# A nanobody against a RelE/StbE family toxin

The surface in question lies on an addiction module toxin of the RelE/StbE family, from Alphaproteobacteria. It takes in a helical stretch near the N-terminus, neighbouring strand and loop residues, and the C-terminal tail.

Target sequence: MRIRATSSAERDLVGIRRYISVDNPRAAQRVVGRIRSSAMRLVDQPEIGRPGERDGTREWVVSGLPYIIVYRVDWTRAEIVLLNVFHGAQDR

Starting nanobody (VHH): QVQLVESGGGLVQPGGSLRLSCAASGITIRFARAGWYRQAPGKQRELVARSRVYGEDIYADSVKGRFTISRDNDKSTVYLQMNSLKPEDTAVYYCNIDYYNFRRGRPYESWGQGTQVTVSS

Co-folded model of the target and the binder:
Amino acid sequence: MRIRATSSAERDLVGIRRYISVDNPRAAQRVVGRIRSSAMRLVDQPEIGRPGERDGTREWVVSGLPYIIVYRVDWTRAEIVLLNVFHGAQDR
Amino acid sequence: QVQLVESGGGLVQPGGSLRLSCAASGITIRFARAGWYRQAPGKQRELVARSRVYGEDIYADSVKGRFTISRDNDKSTVYLQMNSLKPEDTAVYYCNIDYYNFRRGRPYESWGQGTQVTVSS
């Protein structure tokens, strides 16, 4: 299986990076890197995330951070499709 | 949505202390940036203290060692402890909270209405 990020997921990551960079550019790079690294767990365990709010989606909590990856598994293309990244402490 | 209510201002003699409180509703402050700003008559609003999510707290040079910013995440409240107050600290003090709104895909900023601090004999 391979990972693909939608444009929406990439925009979320850019937004997170820019927000954190105001105070700490090194932390911004580290946080985005940890989110991407955590998503690699989905390659080996595609269904480890909990069922998401939308049909056909799943949610994976990034360990040690307040971020949640929304994704779907495309079994036909053997892809993990990252749909969004959001802050778990905010209303969706 | 997000509402900020400052309290704890008042009239105090030079050398005295006050603790300002900023109660936030509509958001958890645990992962938000928070700050205190002040504006004296005829002057621009200036940063007093900033509590960062990623990094150390920041203080204006004029208040270092005298003021301490803190927060209580369980009460969604930000504090400014002001010690050794001087007449030049007289201003309206504003609470500010800054966070990334994922539903809207952009940063948001909220301000309180302000609380007056007057330092005078």

All structures and binding effects here came from computation, not experiment. Numbering is sequential along each chain, and every edit was made to the binder, starting from the running best.

## The three CDR loops

Trial 1 put arginine in place of Tyr54 in CDR2 and lysine in place of Arg103 in CDR3. This variant was predicted to be less able to bind the target. Neither it nor the starting design could be placed reliably on the toxin, so contacts offered no explanation.

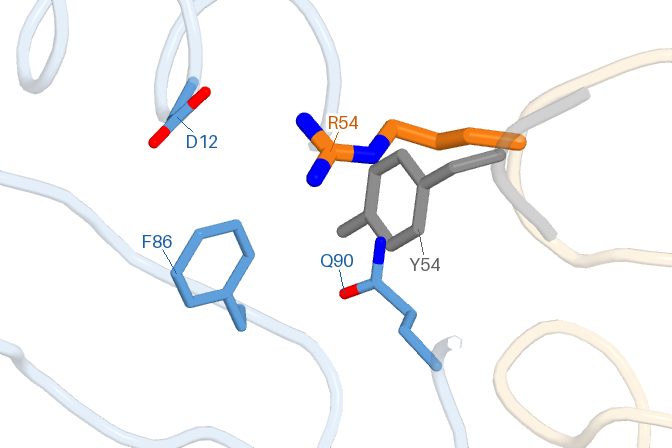
Arginine (orange) in place of Tyr54 (gray), with target Asp12, Phe86 and Gln90 (blue) and the old binder laid onto the new pose. The close-ups each come from a single predicted structure, whose polar contacts are dashed; the text counts only contacts that most of the models share.

With glutamine in place of Arg52 and tryptophan in place of Tyr54, trial 2 had predicted binding down against the running best. CDR2 lost a charge and gained a larger ring without finding a definite pose.

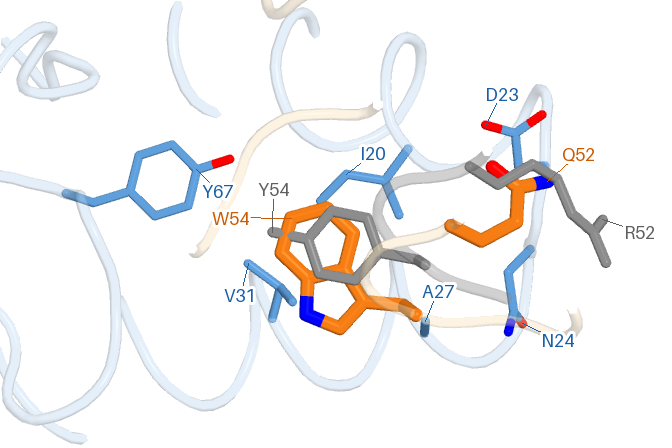
Glutamine in place of Arg52 and tryptophan in place of Tyr54, with target Ile20, Asp23, Asn24 and Tyr67.

What methionine in place of CDR1's Phe31 and leucine in place of Tyr54 did in trial 3 was reduce predicted binding. Two rings became flexible hydrophobic side chains, and the docking remained uncertain.

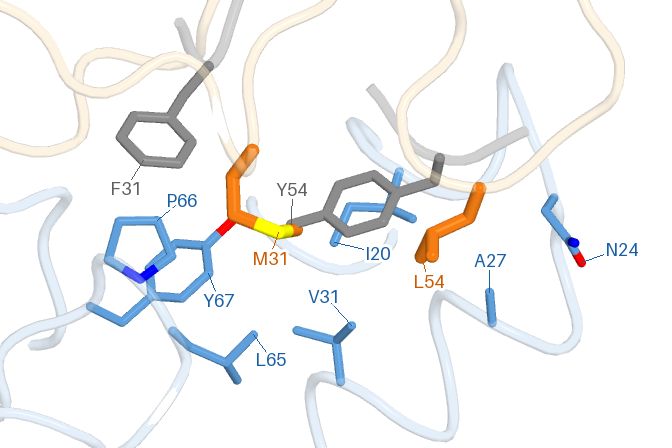
Methionine in place of Phe31 and leucine in place of Tyr54, with target Ile20, Ala27, Pro66 and Tyr67.

Trial 4 repeated those two edits, adding serine in place of Thr28 in CDR1 and aspartate in place of Asn101 in CDR3. The variant was expected to bind less well, again with no dependable structure to say why.

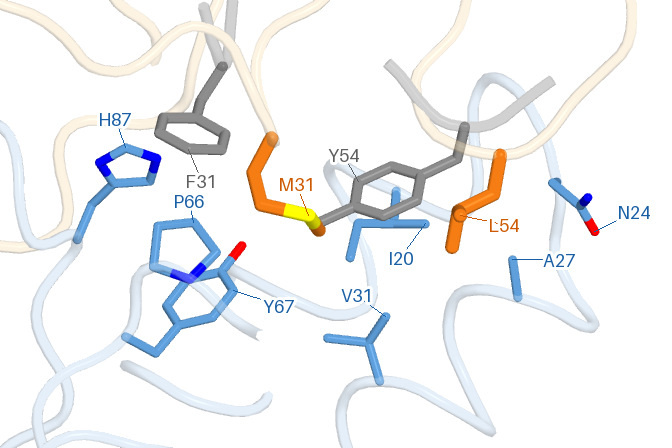
Methionine in place of Phe31 and leucine in place of Tyr54, with target Ile20, Tyr67 and His87.

Histidine in place of Tyr54 and serine in place of CDR3's Tyr99, in trial 5, took computed binding below the running best. The pose was unresolved here too, and the starting design stayed.

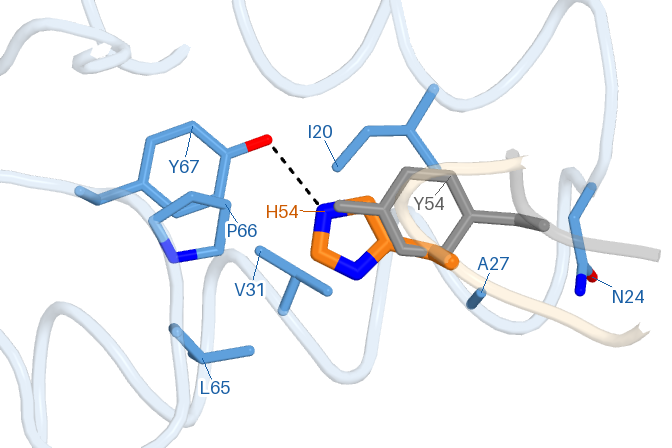
Histidine in place of Tyr54, with target Ile20, Asn24, Ala27 and Tyr67.

## CDR1 and the base of CDR3

In trial 6, the effect of aspartate in place of Arg30 and asparagine in place of Asp98 was to boost predicted binding greatly. A well-defined pose appeared. Binder Asp30 rested against target Ala89, while binder Asn98 hydrogen-bonded to target Tyr19 through both backbone and side chain. A neutral amide may be easier to bury there than a carboxylate, but the two edits could not be credited separately. Both were carried forward.

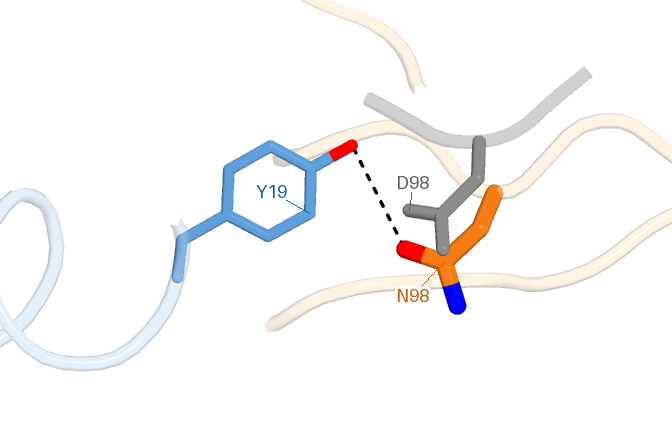
Asparagine in place of Asp98, with target Tyr19.

The trial 7 variant, with glutamate in place of Asp30 and glutamine in place of Tyr99, was modelled as less able to bind. The longer acid left target Ala89 and only grazed His87, while the new glutamine brushed target Tyr19 and Gln90. Binder Phe31 gained a backbone hydrogen bond to target Tyr19 but lost its packing against Ile20, suggesting that CDR1 sat less snugly.

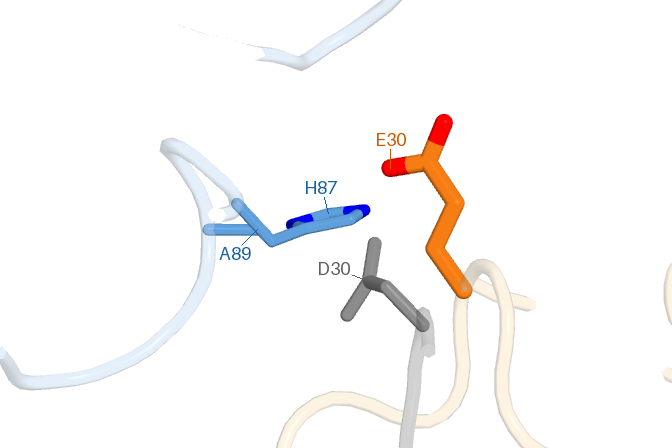
Glutamate in place of Asp30, with target His87 and Ala89.

Trial 8 combined isoleucine in place of Thr28, alanine in place of Val53, serine in place of Asn98 and phenylalanine in place of Tyr100. Predicted binding fell far below the running best, and no reliable pose remained. Binder Thr28 had hydrogen-bonded to the backbone of target Ala89, which an isoleucine side chain cannot do. The other three had all touched target Tyr19, so the damage may have been shared.

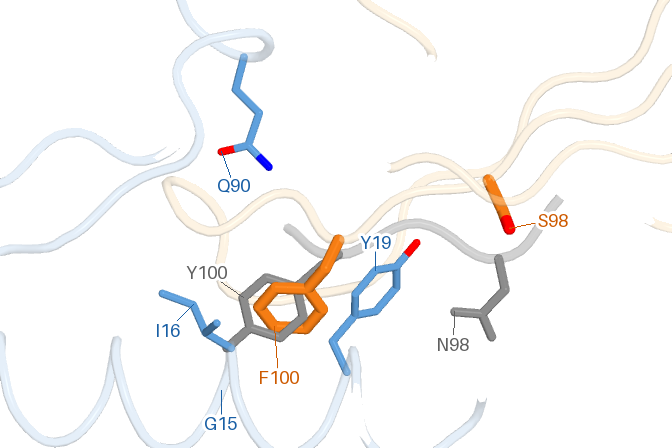
Serine in place of Asn98 and phenylalanine in place of Tyr100, with target Gly15, Ile16, Tyr19 and Gln90.

What serine in place of Thr28 did, alone in trial 9, was boost predicted binding. The residue traded its bond to target Ala89 for a backbone hydrogen bond to Gln90, and binder Val53 settled against target Tyr19. Losing threonine's methyl group perhaps let the loop adjust along the tail. The serine was kept.

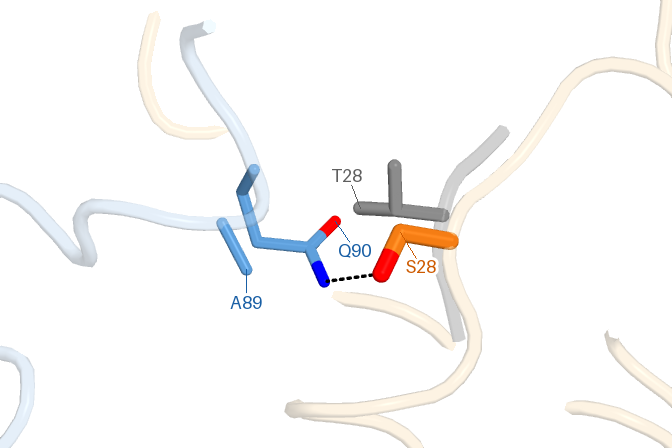
Serine in place of Thr28, with target Ala89 and Gln90.

## The aromatic residues and their neighbours

Trial 10 put methionine in place of Phe31, leucine in place of Tyr54, serine in place of Glu56 and aspartate in place of Asn98. The variant was predicted to be far less able to bind, and its placement became uncertain. Binder Phe31 had nestled among target Tyr19, Ile20, Tyr67, His87 and Gln90. Binder Tyr54 had covered target Ile20, Ala27 and Val31 and hydrogen-bonded to Tyr67, whereas binder Glu56 had no lasting partner. Removing the rings may have contributed, as may restoring a charge beside target Tyr19.

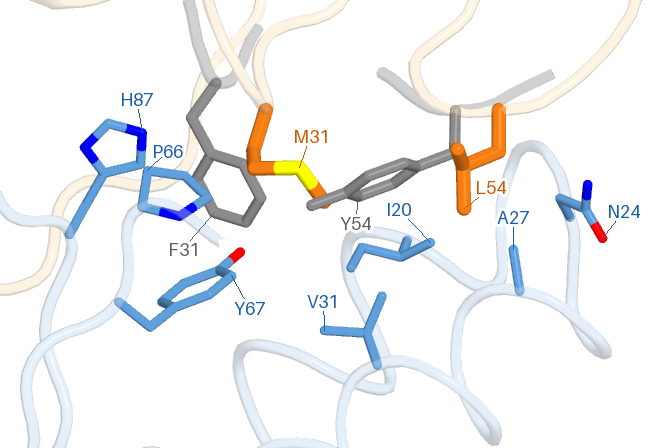
Methionine in place of Phe31 and leucine in place of Tyr54, with target Ile20, Ala27, Val31, Tyr67 and His87.

Lysine in place of Phe31 and alanine in place of Tyr100, in trial 11, sent computed binding far below the running best. No clear pose survived. Plausibly lysine's charge suited the largely hydrophobic site poorly, and alanine was too small to replace the tyrosine's packing against target Gly15 and Tyr19.

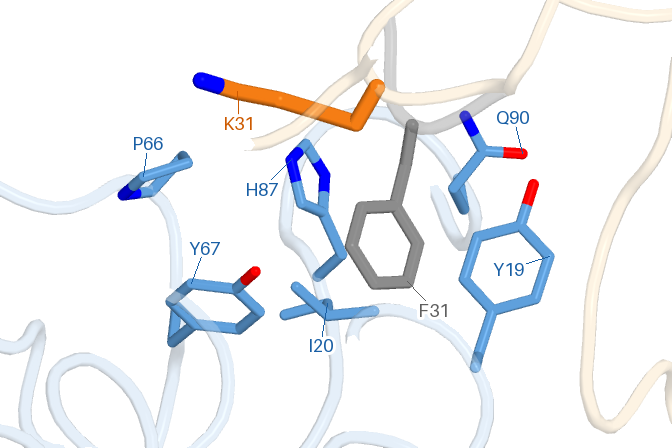
Lysine in place of Phe31, laid onto the earlier design's pose, with target Tyr19, Ile20, Tyr67 and His87.

In trial 12, what valine in place of CDR1's Ala32 did was reduce predicted binding. Either side chain only skimmed target Tyr19. Elsewhere, binder Tyr54 gained packing against target Asn24 and binder Pro107 lost its packing against target Tyr19, so the cost in this setting may have been indirect.

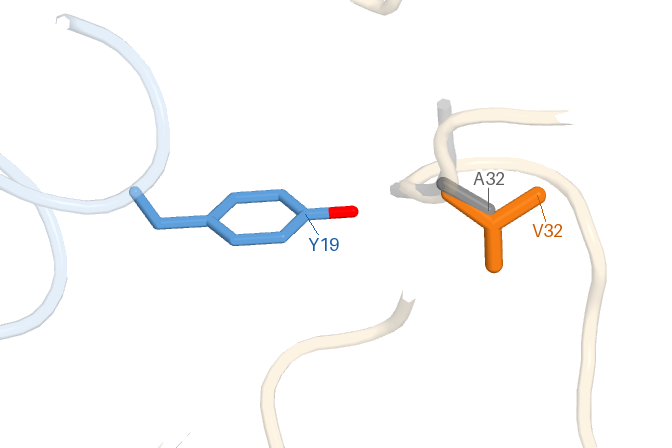
Valine in place of Ala32, with target Tyr19.

Trial 13 had valine in place of both Phe31 and Arg33, alanine in place of Tyr54 and phenylalanine in place of Tyr100. It was expected to bind far less well and could not be docked with confidence. Binder Arg33 had lain across target Tyr19, Val22 and Asp23, hydrogen-bonding to the first and forming a salt bridge with the last. Valine offers neither that reach nor that charge, though the other edits may also have mattered.

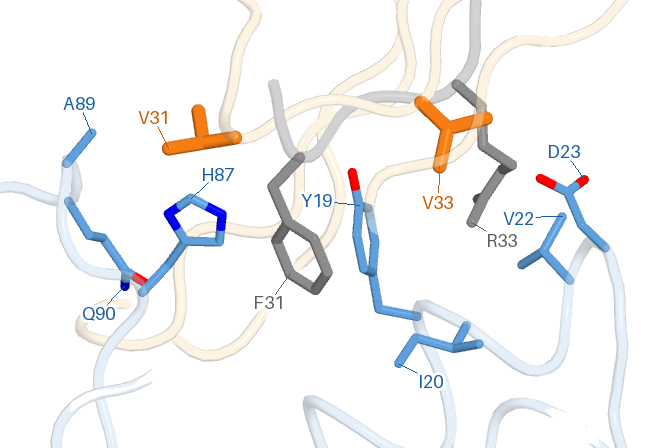
Valine in place of Phe31 and Arg33, with target Tyr19, Ile20, Val22 and Asp23.

Trial 14 put aspartate in place of Ser28, methionine in place of Arg50, leucine in place of Gly55 and histidine in place of Tyr99. Predicted binding was sharply down against the running best, with the pose undefined. Methionine could not keep binder Arg50's salt bridge to target Asp23, and aspartate may have disturbed the backbone bond to target Gln90. The other two positions had made only glancing contacts, and no single cause could be assigned.

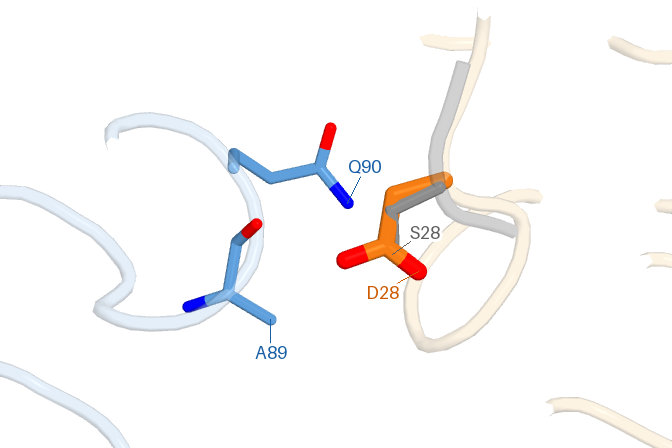
Aspartate in place of Ser28, laid onto the earlier design's pose, with target Ala89 and Gln90.

Trial 15 put leucine in place of both Phe31 and Tyr54, valine in place of Ala32 and arginine in place of Gly55. What these did together was boost predicted binding, and all four were kept. The pose shifted, bringing binder Leu31 against target Pro66 and Tyr67, and binder Val32 against target His87. Binder Leu54 retained a backbone hydrogen bond to target Asn24 and packing against Ala27, while binder Arg55 hydrogen-bonded to the backbone of target Asp23.

Binder Asp30 moved from target Ala89 to Pro66 and gained a backbone bond to His87, and binder Val53 reached target Ile20. The binder gave up Ser28's backbone bond and Arg50's salt bridge. Since Val32 had lost on its own and Leu54 had appeared in losing combinations, their value probably depended on the new arrangement.

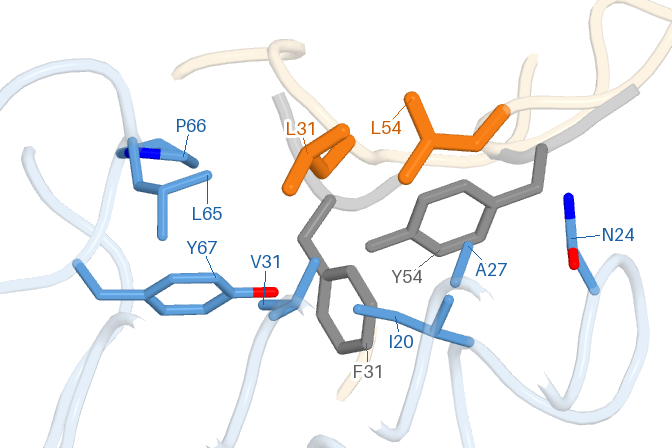
Leucine in place of Phe31 and Tyr54, with target Asn24, Ala27, Pro66 and Tyr67 and the old binder laid onto the new pose.

## Polar contacts and the rim

With lysine in place of Ser28 and threonine in place of Arg33, the trial 16 variant was predicted to be much less able to bind. It had no trustworthy pose. Binder Ser28 had been making only light contacts, so losing the arginine's hold on target Tyr19, Val22 and Asp23 seemed the likelier cause, although it was not isolated.

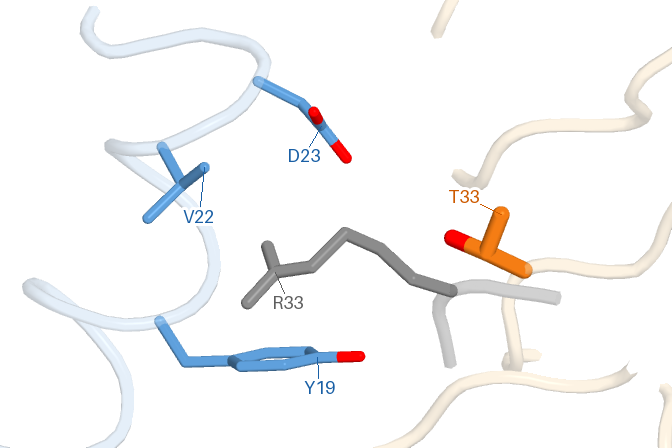
Threonine in place of Arg33, with target Tyr19, Val22 and Asp23.

Proline in place of CDR2's Asp57 and threonine in place of CDR3's Pro107, in trial 17, left predicted binding about flat against the running best. Position 57 had no consistent target contact before or after, and the threonine's new packing against target Tyr19 brought no evident net gain. Neither edit was kept.

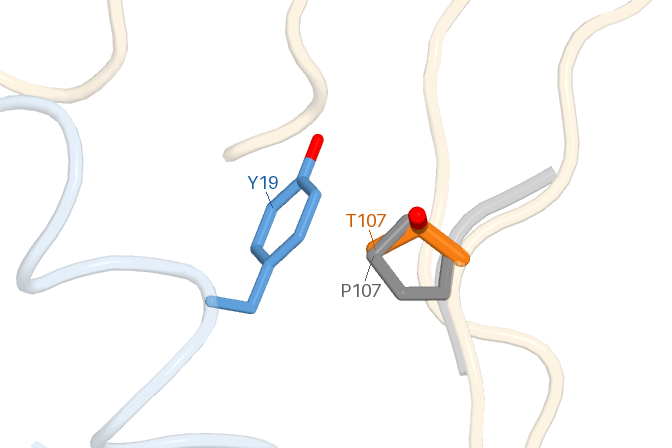
Threonine in place of Pro107, with target Tyr19.

## The interface as a whole

The overall best came from trial 15, with a confidently modelled interface and predicted binding far better than the start's. It carried the new residues Ser28, Asp30, Leu31, Val32, Leu54, Arg55 and Asn98.

Final nanobody: QVQLVESGGGLVQPGGSLRLSCAASGISIDLVRAGWYRQAPGKQRELVARSRVLREDIYADSVKGRFTISRDNDKSTVYLQMNSLKPEDTAVYYCNINYYNFRRGRPYESWGQGTQVTVSS

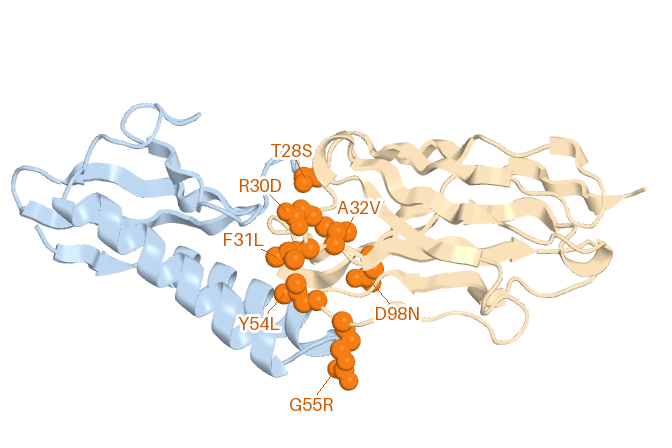
The final complex, with the target pale blue, the binder pale orange and side chains that differ from the start as orange spheres.

The predictions favored surrounding target Tyr19 with a long cation at binder position 33 that also reached target Asp23, a neutral amide at 98 and a tyrosine at 100. They also favored a small polar residue at 28 and a short acid at 30. Aliphatic side chains at 31, 32 and 54, with arginine at 55, worked as a set across target Pro66, Tyr67, His87, Ala27 and Asp23. Binder Phe102, never edited, supplied a ring against target Asp12, Ile16, Val85, Phe86, His87 and Gln90, while binder Gln1, Ile27 and Arg103 engaged the tail.

The predictions argued against lysine at 31 and against replacing Arg33, Asn98 or Tyr100. Every such variant suffered a large computed loss, though always alongside other edits.